# Side-chain swaps in a nanobody modelled against a DUF1064 domain-containing protein

A tryptophan in a target loop was the most distinctive residue of the site, whose other loops and strands mixed hydrophobic and polar side chains. The target was a DUF1064 domain-containing protein from Erythrobacteraceae, and the binder was a 123-residue nanobody. Every structure and binding outcome here came from computation, not measurement.

Target sequence: MKRYFARKTLCVHGHTHASSREASRCADLHLRERLGEITNLQVEPQFWFQIDGQPIKHLNGRRVGYKPDFTYTELPSQQDVAEDVKAKNGHMERDVPLRMAIFRHLFPHIELRVVK

Starting nanobody: QVQLQESGGGLVQAGGSLRLSCAASERLSSLLNVGWFRQAPGREREFLAQIDLSSGRLYYAESVKDRTTISRDNAKNTVYLEMNNLNADDTGIYFCAARPGYRGGNGMPPRYWGQGTQVTVSS

Modelled complex:
């Protein structure tokens, strides 16, 4: 039985993604990296939130953060980018907009993009 | 936090070459990449070249790729920029910048910049 939210998809580069849309984007970004259009490509890198150098934690001690689908740097502009690939139906979990807002505040050098 | 020191700037004659050094405070193997930038008076800082330290891959701005080489010496924790056939438009402050390795749950660490070294091209 497949899970409600997503069918996990193994991409051609060996990553497991939450959806086929993410796997397709992964392939596109790896090609762009091979072509030299982007650098520093990371798949599902974890960002943990801090205030005054102190980790923000849930009551149970787990860290609070945000995990974009991809991060990379565009060339020649050197613009840092975080991508979150939109689900086919446009669905976004309720706390995602809040985490995105906090992320943009804490990492202002990174341009956050929602990609269809 | 990584500290960077550029050296090798100064006065260079048109048609000549420069070789700049960027010495890092930590091993190059602990860094993601090192890049070179420059800023001419009254202009925005521009990208020149970058080396990805894990893969060894090199990136060059199209405007300078035909006359520019970036390289490294791991034993000296140093990255170099060589540029040939200089002209007056190459005058400016040259900076190196590095991204440290991933740590502390930061999926994209910010760049740290050196102080810069002045290069002046005379006729």
């Amino acid at each position: 039985m497949k899970r409600y939210f997503a069918r996990k998809t193994l991409c051609v580069h060996g990553h497991t993604h939450a959806s086929s849309r993410e796997a397709s984007r992964c392939a596109d970004l790896h090609l762009r990296e091979r072509l030299g259009e982007i650098t520093n490509l990371q798949v599902e890198p974890q960002f943990w939130f801090q205030i005054d150098g102190q980790p923000i934690k849930h009551l149970n001690g787990r860290r609070v953060g945000y995990k974009p689908d991809f991060t990379y740097t565009e060339l020649p502009s050197q613009q840092d980018v975080a991508e979150d690939v939109k689900a086919k139906n446009g669905h976004m979990e309720r706390d995602v907009p809040l985490r995105m807002a906090i992320f943009r505040h804490l990492f202002p050098h990174i341009e956050l993009r929602v990609v269809k | 936090q990584v500290q960077l020191q550029e050296s090798g700037g100064g006065l260079v004659q048109a048609g000549g070459s420069l070789r700049l050094s960027c010495a890092a405070s930590e091993r190059l193997s602990s860094l993601l990449n090192v890049g070179w930038f420059r800023q001419a008076p009254g202009r925005e800082r521009e990208f020149l070249a970058q080396i990805d330290l894990s893969s060894g891959r090199l990136y060059y701005a199209e405007s300078v790729k035909d006359r520019t080489t970036i390289s490294r010496d791991n034993a000296k924790n140093t990255v170099y920029l060589e540029m040939n056939n200089l002209n007056a438009d190459d005058t400016g402050i040259y900076f190196c910048a590095a991204r440290p390795g991933y740590r502390g749950g930061n999926g994209m660490p910010p760049r740290y910049w050196g102080q810069g070294t002045q290069v002046t091209v005379s006729s």

Residues were numbered sequentially along each chain, not by an antibody scheme. All swaps were in the binder. Each variant was built on and compared with the best design so far, called the parent sequence, which changed only where stated.

## 1. Tyr102Lys

Tyr102, in the binder's third complementarity-determining region (CDR3), hydrogen-bonded to target Gln42 and lay against it. Carrying Tyr102Lys, the binder was predicted to bind much like the parent sequence. Lysine kept both interactions, while binder Arg111 gained a salt bridge to target Asp80. A long side chain with a hydrogen-bond donor apparently served as well as the ring.

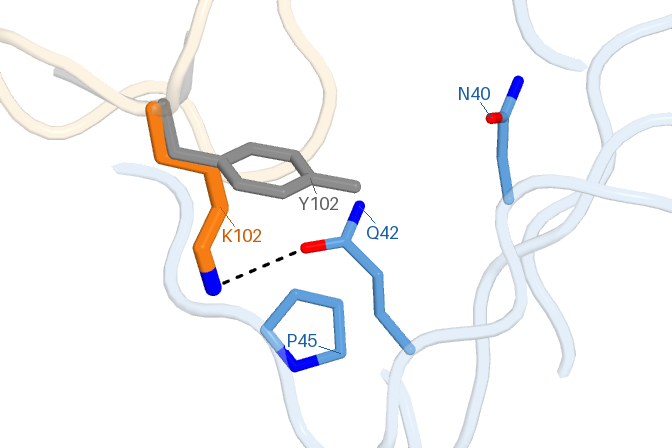
Tyr102Lys near target Asn40, Gln42 and Pro45, with the old side chain gray, the new one orange and target residues blue. Throughout, dashed lines are the polar contacts of just the one model drawn; the discussion ignores those that don't recur across predictions.

## 2. Tyr102Asn

The same tyrosine, the partner of target Gln42, was replaced by a short amide. Tyr102Asn left the nanobody an equally good binder in the model. Asparagine made no lasting target contact, while binder Arg57 traded its earlier contacts for a salt bridge to target Glu33. The contact from position 102 therefore seemed dispensable.

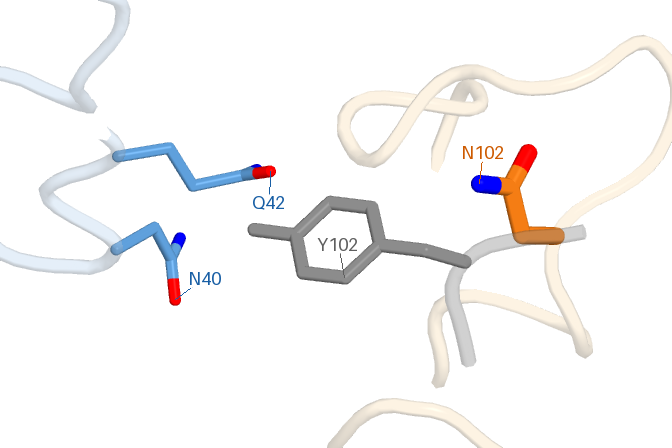
Tyr102Asn beside target Asn40 and Gln42.

## 3. Arg111Lys

Arg111 in CDR3 hydrogen-bonded to Gln78 on a target strand. In mutant Arg111Lys, predicted target binding was greatly diminished. No reliable complex emerged. Because lysine preserved the charge, the loss suggested a need for arginine's reach or its broad guanidinium group.

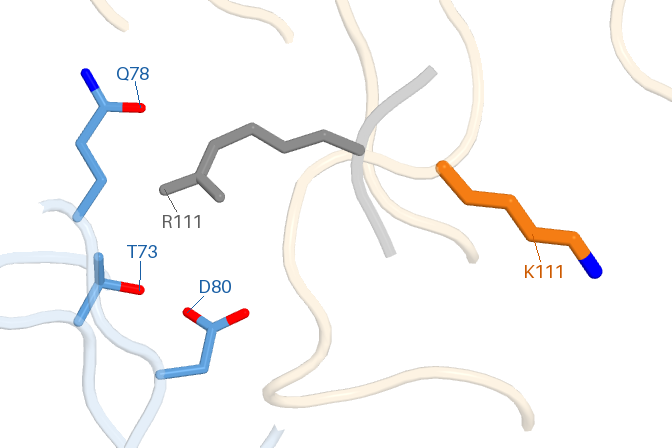
Arg111Lys with target Thr73, Gln78 and Asp80.

## 4. Arg99Tyr

Arg99 in CDR3 formed a salt bridge with target Asp80. Once Arg99Tyr was made, the binder was expected to grip the target far more loosely than the parent sequence did. Its placement became uncertain. A neutral ring could not supply the countercharge to the aspartate, which probably explained the decline.

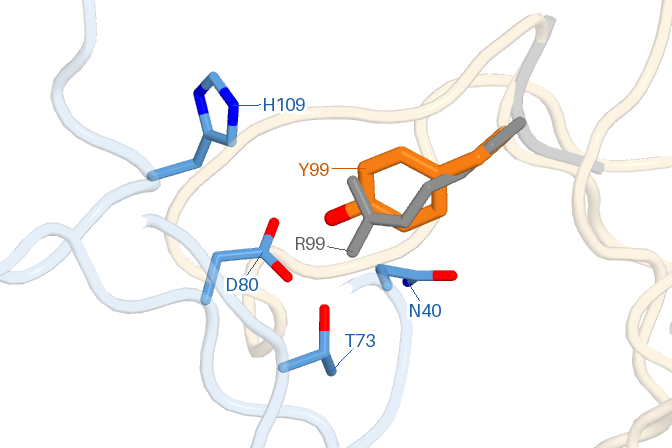
Arg99Tyr laid onto the earlier design's pose, near target Asn40, Thr73, Asp80 and His109.

## 5. Met108Ser

Met108 in CDR3 nestled among target Phe47, Thr71, Tyr72, Asp80 and Ile110. The Met108Ser variant was computed to be a much weaker binder than the parent sequence. The model found no dependable binding mode. Small, polar serine presumably left unfilled the partly hydrophobic hollow that methionine had occupied.

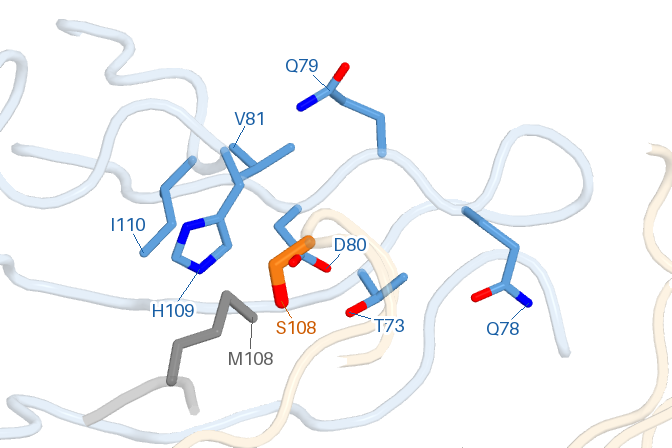
Met108Ser overlaid on the earlier design's pose, with target Thr73, Gln78, Gln79, Asp80, Val81, His109 and Ile110.

## 6. Gly105Val/Gly107Pro

These CDR3 glycines made backbone-to-backbone hydrogen bonds, Gly105 with target Trp48 and Gly107 with target Gln46. Given Gly105Val/Gly107Pro, the binder was predicted to bind much worse. No convincing arrangement was found. Valine and proline both restrict the backbone and may together have distorted the loop, but their effects could not be separated.

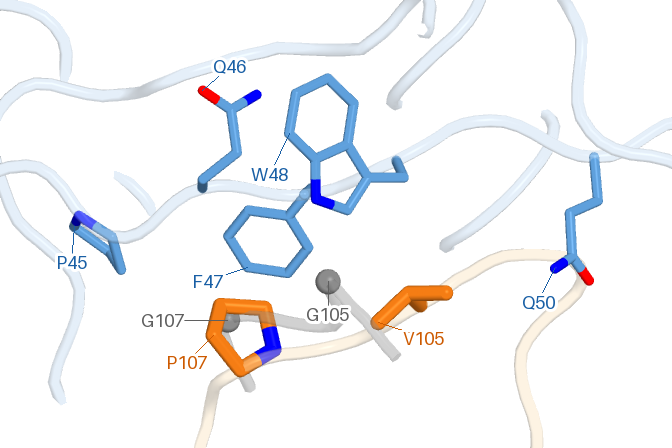
Gly105Val/Gly107Pro alongside target Pro45, Gln46, Phe47, Trp48 and Gln50.

## 7. Tyr59Ser/Arg111His

Tyr59 in CDR2 rested on target Gly36, Thr39 and Leu75, and Arg111 hydrogen-bonded to target Gln78. Carrying Tyr59Ser/Arg111His, the binder was modelled as binding far worse than the parent sequence. It could not be placed with confidence. Serine gave up aromatic surface and histidine gave up reach. Since Arg111Lys alone had been damaging, the cost of losing Tyr59 remained unknown.

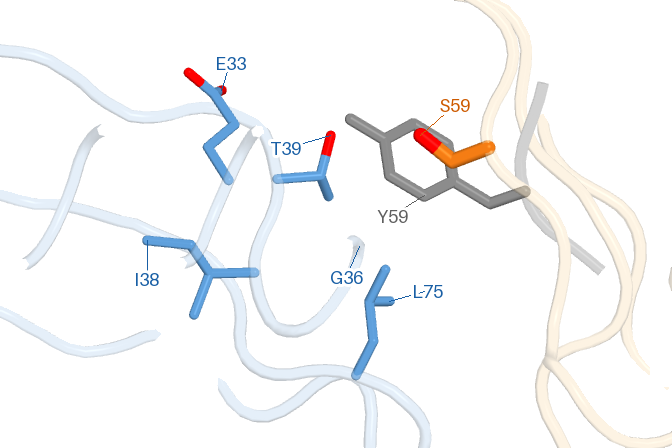
The Tyr59Ser swap near target Glu33, Gly36, Ile38, Thr39 and Leu75.

## 8. Gly105Asp/Gly107Ser

The glycines that paired with the backbone of target Trp48 and Gln46 received polar side chains. Gly105Asp/Gly107Ser left the nanobody a much weaker predicted binder. The complex was poorly defined. Polar groups may have suited this aromatic target loop badly, although neither swap was tested alone.

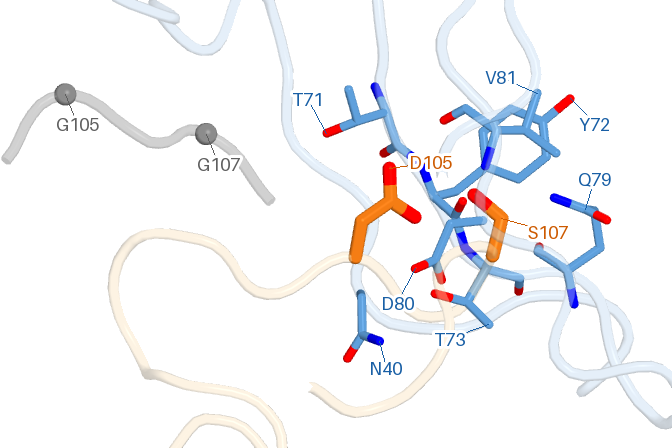
Gly105Asp/Gly107Ser laid onto the earlier design's pose, with target Asn40, Thr71, Tyr72, Thr73, Gln79, Asp80 and Val81.

## 9. Gly105Tyr

Gly105, the backbone partner of target Trp48, was exchanged for a large aromatic residue. In mutant Gly105Tyr, computed target binding was enhanced, and this variant became the parent sequence. The tyrosine itself made no persistent target contact. Instead, binder Asn106 settled against target Trp48, and the Gly107 backbone bonded to target Gln42. The benefit was probably indirect, arising from a changed loop conformation.

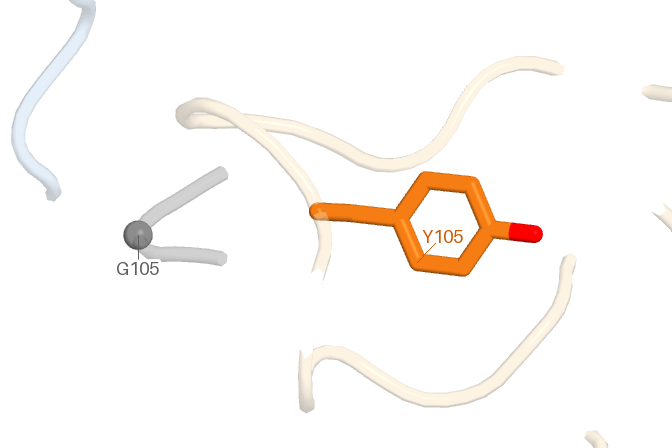
Gly105Tyr with the old binder laid onto the new pose, where no target residue was close enough to draw.

## 10. Asn33Glu/Tyr102Met/Gly107Pro

Asn33 in CDR1 hydrogen-bonded to target Asn40, Tyr102 leaned on target Gln42, and the Gly107 backbone bonded to target Gln42 and Gln46. Once Asn33Glu/Tyr102Met/Gly107Pro was made, the predicted grip was far looser than that of the parent sequence. No trustworthy structure resulted. The new charge or the loss of a backbone donor to proline might have mattered in this background, but no single swap could be blamed.

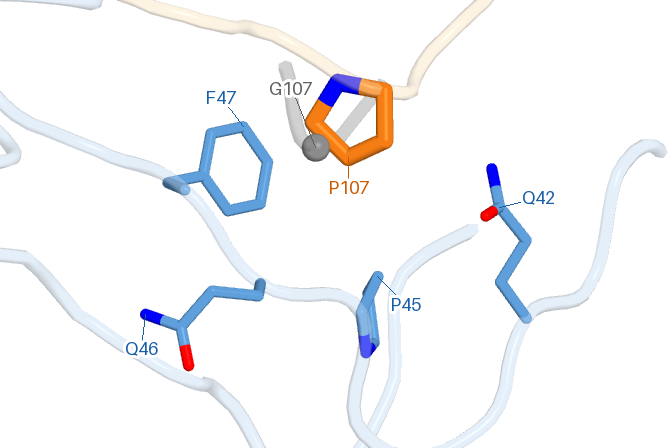
The Gly107Pro swap beside target Gln42, Pro45, Gln46 and Phe47.

## 11. Asn106Thr/Gly107Pro

Asn106 in CDR3 lay against target Phe47 and Trp48 and bonded to the Trp48 backbone, while Gly107 bonded to target Gln42 and Gln46. The Asn106Thr/Gly107Pro variant was a stronger predicted binder than the parent sequence and replaced it.

Thr106 met target Phe47 and Phe107. Pro107 gave up the Gln46 bond, kept the one to Gln42, and fitted against target Pro45, Gln46 and Phe47. Binder Tyr105 now paired with the backbone of target Trp48, while Asn33 lost its bond to target Asn40. Added nonpolar contact plausibly suited this aromatic patch. Proline had also been present in variants predicted to bind poorly, so its value seemed to depend on the accompanying residues.

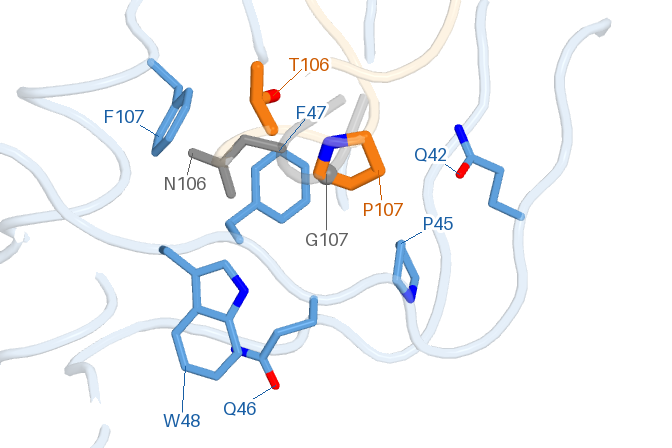
Asn106Thr/Gly107Pro with target Gln42, Pro45, Gln46, Phe47, Trp48 and Phe107.

## 12. Asn33Glu

Binder Asn33 no longer had a stable target contact. Given Asn33Glu alone, the binder was expected to bind much worse. The model settled on no clear complex. Lost contacts could not explain this, though the added negative charge may have been unfavorable in this particular background.

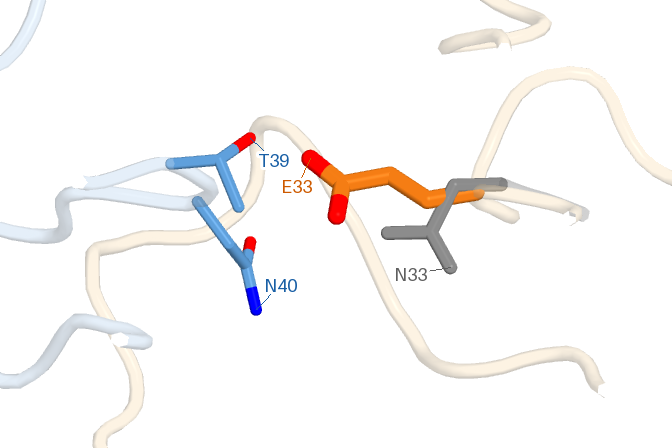
Asn33Glu overlaid on the earlier design's pose, near target Thr39 and Asn40.

## 13. Arg57Asp

Arg57 in CDR2 hydrogen-bonded to the backbone of target Glu33 and Arg34. Carrying Arg57Asp, the binder was computed to bind far worse than the parent sequence. Its position on the target was unresolved. Aspartate could not donate those bonds and may also have been repelled by target Glu33.

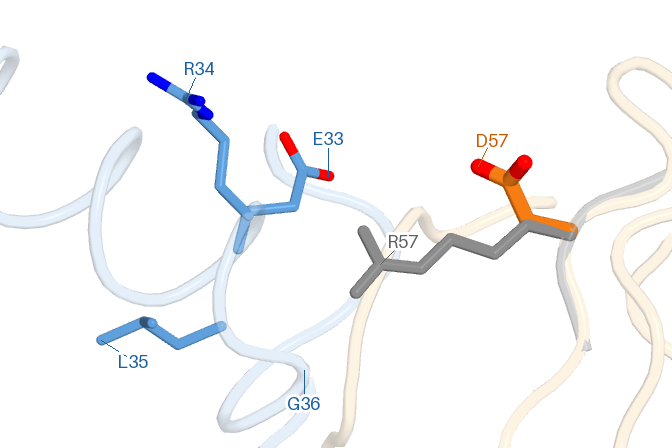
Arg57Asp laid onto the earlier design's pose, with target Glu33, Arg34, Leu35 and Gly36.

## 14. Asn33Glu/Gly101Lys/Tyr102Met

Neither Asn33 in CDR1 nor Gly101 and Tyr102 in CDR3 touched the target consistently in the parent sequence. Asn33Glu/Gly101Lys/Tyr102Met left the nanobody a stronger predicted binder, and it became the new parent sequence.

Binder Glu33 hydrogen-bonded to target Asn40, and the Gly104 backbone reached target Arg63, while some CDR2 contacts lapsed. Lys101 and Met102 had no regular target partners. Since Asn33Glu alone had been harmful, the gain apparently needed at least one CDR3 swap. Lysine may have offset the glutamate's charge, but this was not isolated.

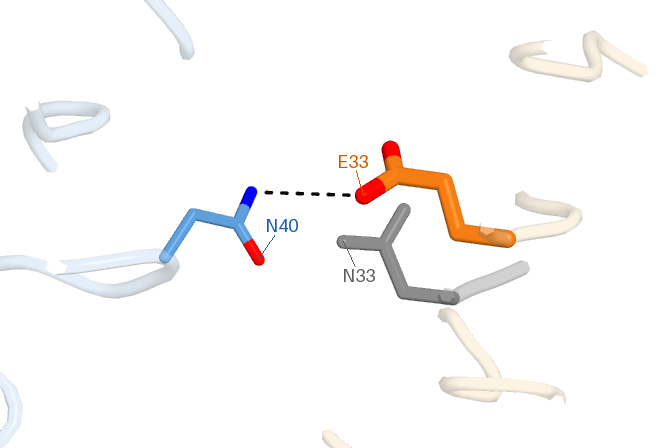
The Asn33Glu swap beside target Asn40.

## 15. Pro107Phe/Met108Leu/Pro110Thr

Within CDR3, Pro107 contacted target Gln42, Pro45, Gln46 and Phe47, Met108 filled its hollow and bonded through its backbone to target His109, and Pro110 rested on that histidine. In mutant Pro107Phe/Met108Leu/Pro110Thr, modelled target binding was sharply diminished.

The new phenylalanine and threonine kept their predecessors' neighbors, but the backbone bond to target Gln42 disappeared. Leu108 lost target Phe47, Ile110 and the His109 bond. A poorer fit of branched leucine or the removal of rigid prolines could each have contributed.

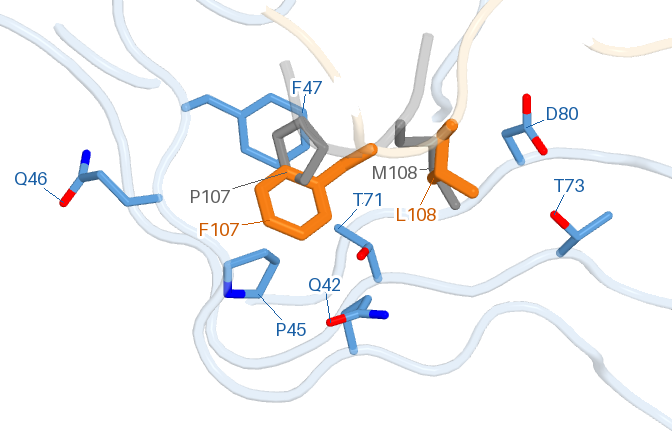
Pro107Phe and Met108Leu with target Gln42, Pro45, Gln46, Phe47, Thr71, Thr73 and Asp80.

## 16. Tyr105His/Pro107Asp/Pro109Gly

Tyr105 paired with the backbone of target Trp48 and lay against target Trp48, Gln50 and Phe107. Pro107 covered target Pro45 through Phe47, and Pro109 only brushed target His109. Once Tyr105His/Pro107Asp/Pro109Gly was made, the binder was predicted to hold the target far more loosely than the parent sequence did.

His105 and Asp107 merely grazed target Gln42, Gly109 made little contact, and Thr106 lost target Phe107. The more polar, more flexible loop had apparently left the aromatic patch, with no one swap identifiable as the cause.

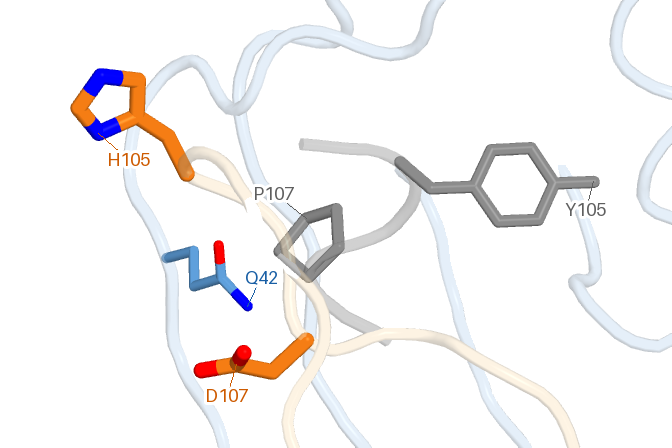
Tyr105His and Pro107Asp near target Gln42, with the old binder laid onto the new pose.

## 17. Pro109Arg

Pro109 in CDR3 made only glancing contact with target His109. The Pro109Arg variant was a much weaker predicted binder than the parent sequence. Arginine skimmed target Asp80 and His109 without forming a salt bridge. Binder Gly104 lost its bond to target Arg63, and Tyr105 parted from target Phe107. These changes farther along the loop suggested that proline had supported its shape.

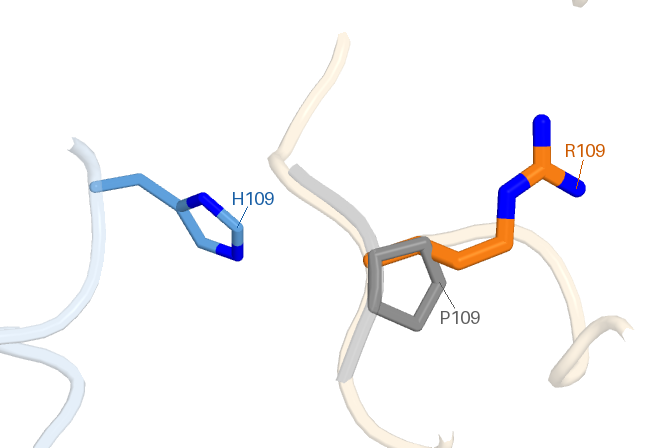
Pro109Arg next to target His109.

## 18. Pro109Gly

The same proline, at the margin of target His109, was replaced by the most flexible residue. Given Pro109Gly, the binder was expected to bind far worse. Glycine scarcely reached target Asp80 and His109, and the bond from Gly104 to target Arg63 was again lost. With both large and minimal replacements unfavorable, proline's backbone constraint was the likeliest requirement. This swap alone might also have accounted for the decline in variant 16.

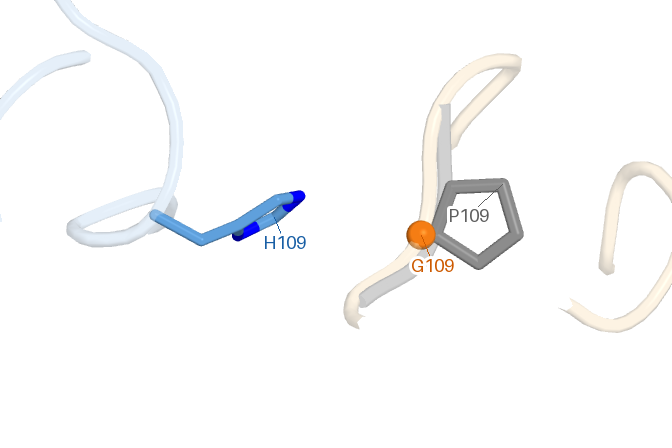
Pro109Gly next to target His109.

## The best design and what the target favored

Variant 14 was the best overall. It carried Asn33Glu/Gly101Lys/Tyr102Met/Gly105Tyr/Asn106Thr/Gly107Pro, had a confidently modelled interface, and was predicted to bind far better than the starting nanobody.

Final nanobody: QVQLQESGGGLVQAGGSLRLSCAASERLSSLLEVGWFRQAPGREREFLAQIDLSSGRLYYAESVKDRTTISRDNAKNTVYLEMNNLNADDTGIYFCAARPKMRGYTPMPPRYWGQGTQVTVSS

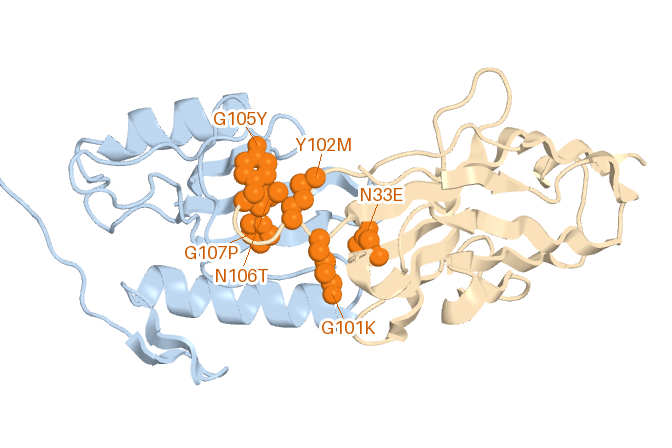
The final complex, with the target pale blue, the binder pale orange and side chains that differ from the start as orange spheres.

The predictions favored an interface carried mainly by CDR3. Binder Tyr105, Thr106 and Pro107 together offered aromatic and compact nonpolar surfaces to target Phe47, Trp48 and Phe107, with backbone bonds to target Trp48 and Gln42. Position 108 favored long, flexible methionine in the adjoining hollow, and position 109 favored proline, probably for loop shape. Arginine was preferred at 99, opposite target Asp80, and at 111, opposite target Gln78, which binder framework residues Phe37 and Phe47 also contacted. Position 102 was permissive.

The predictions argued against shrinking Met108, replacing Pro109, removing either CDR3 arginine, or placing an acid at 57. Combinations with aspartate at 105 or 107 also fared poorly. Glu33 and Pro107 were favored only in particular combinations, so the predictions supported keeping them with their accompanying swaps and gave no grounds for introducing either alone.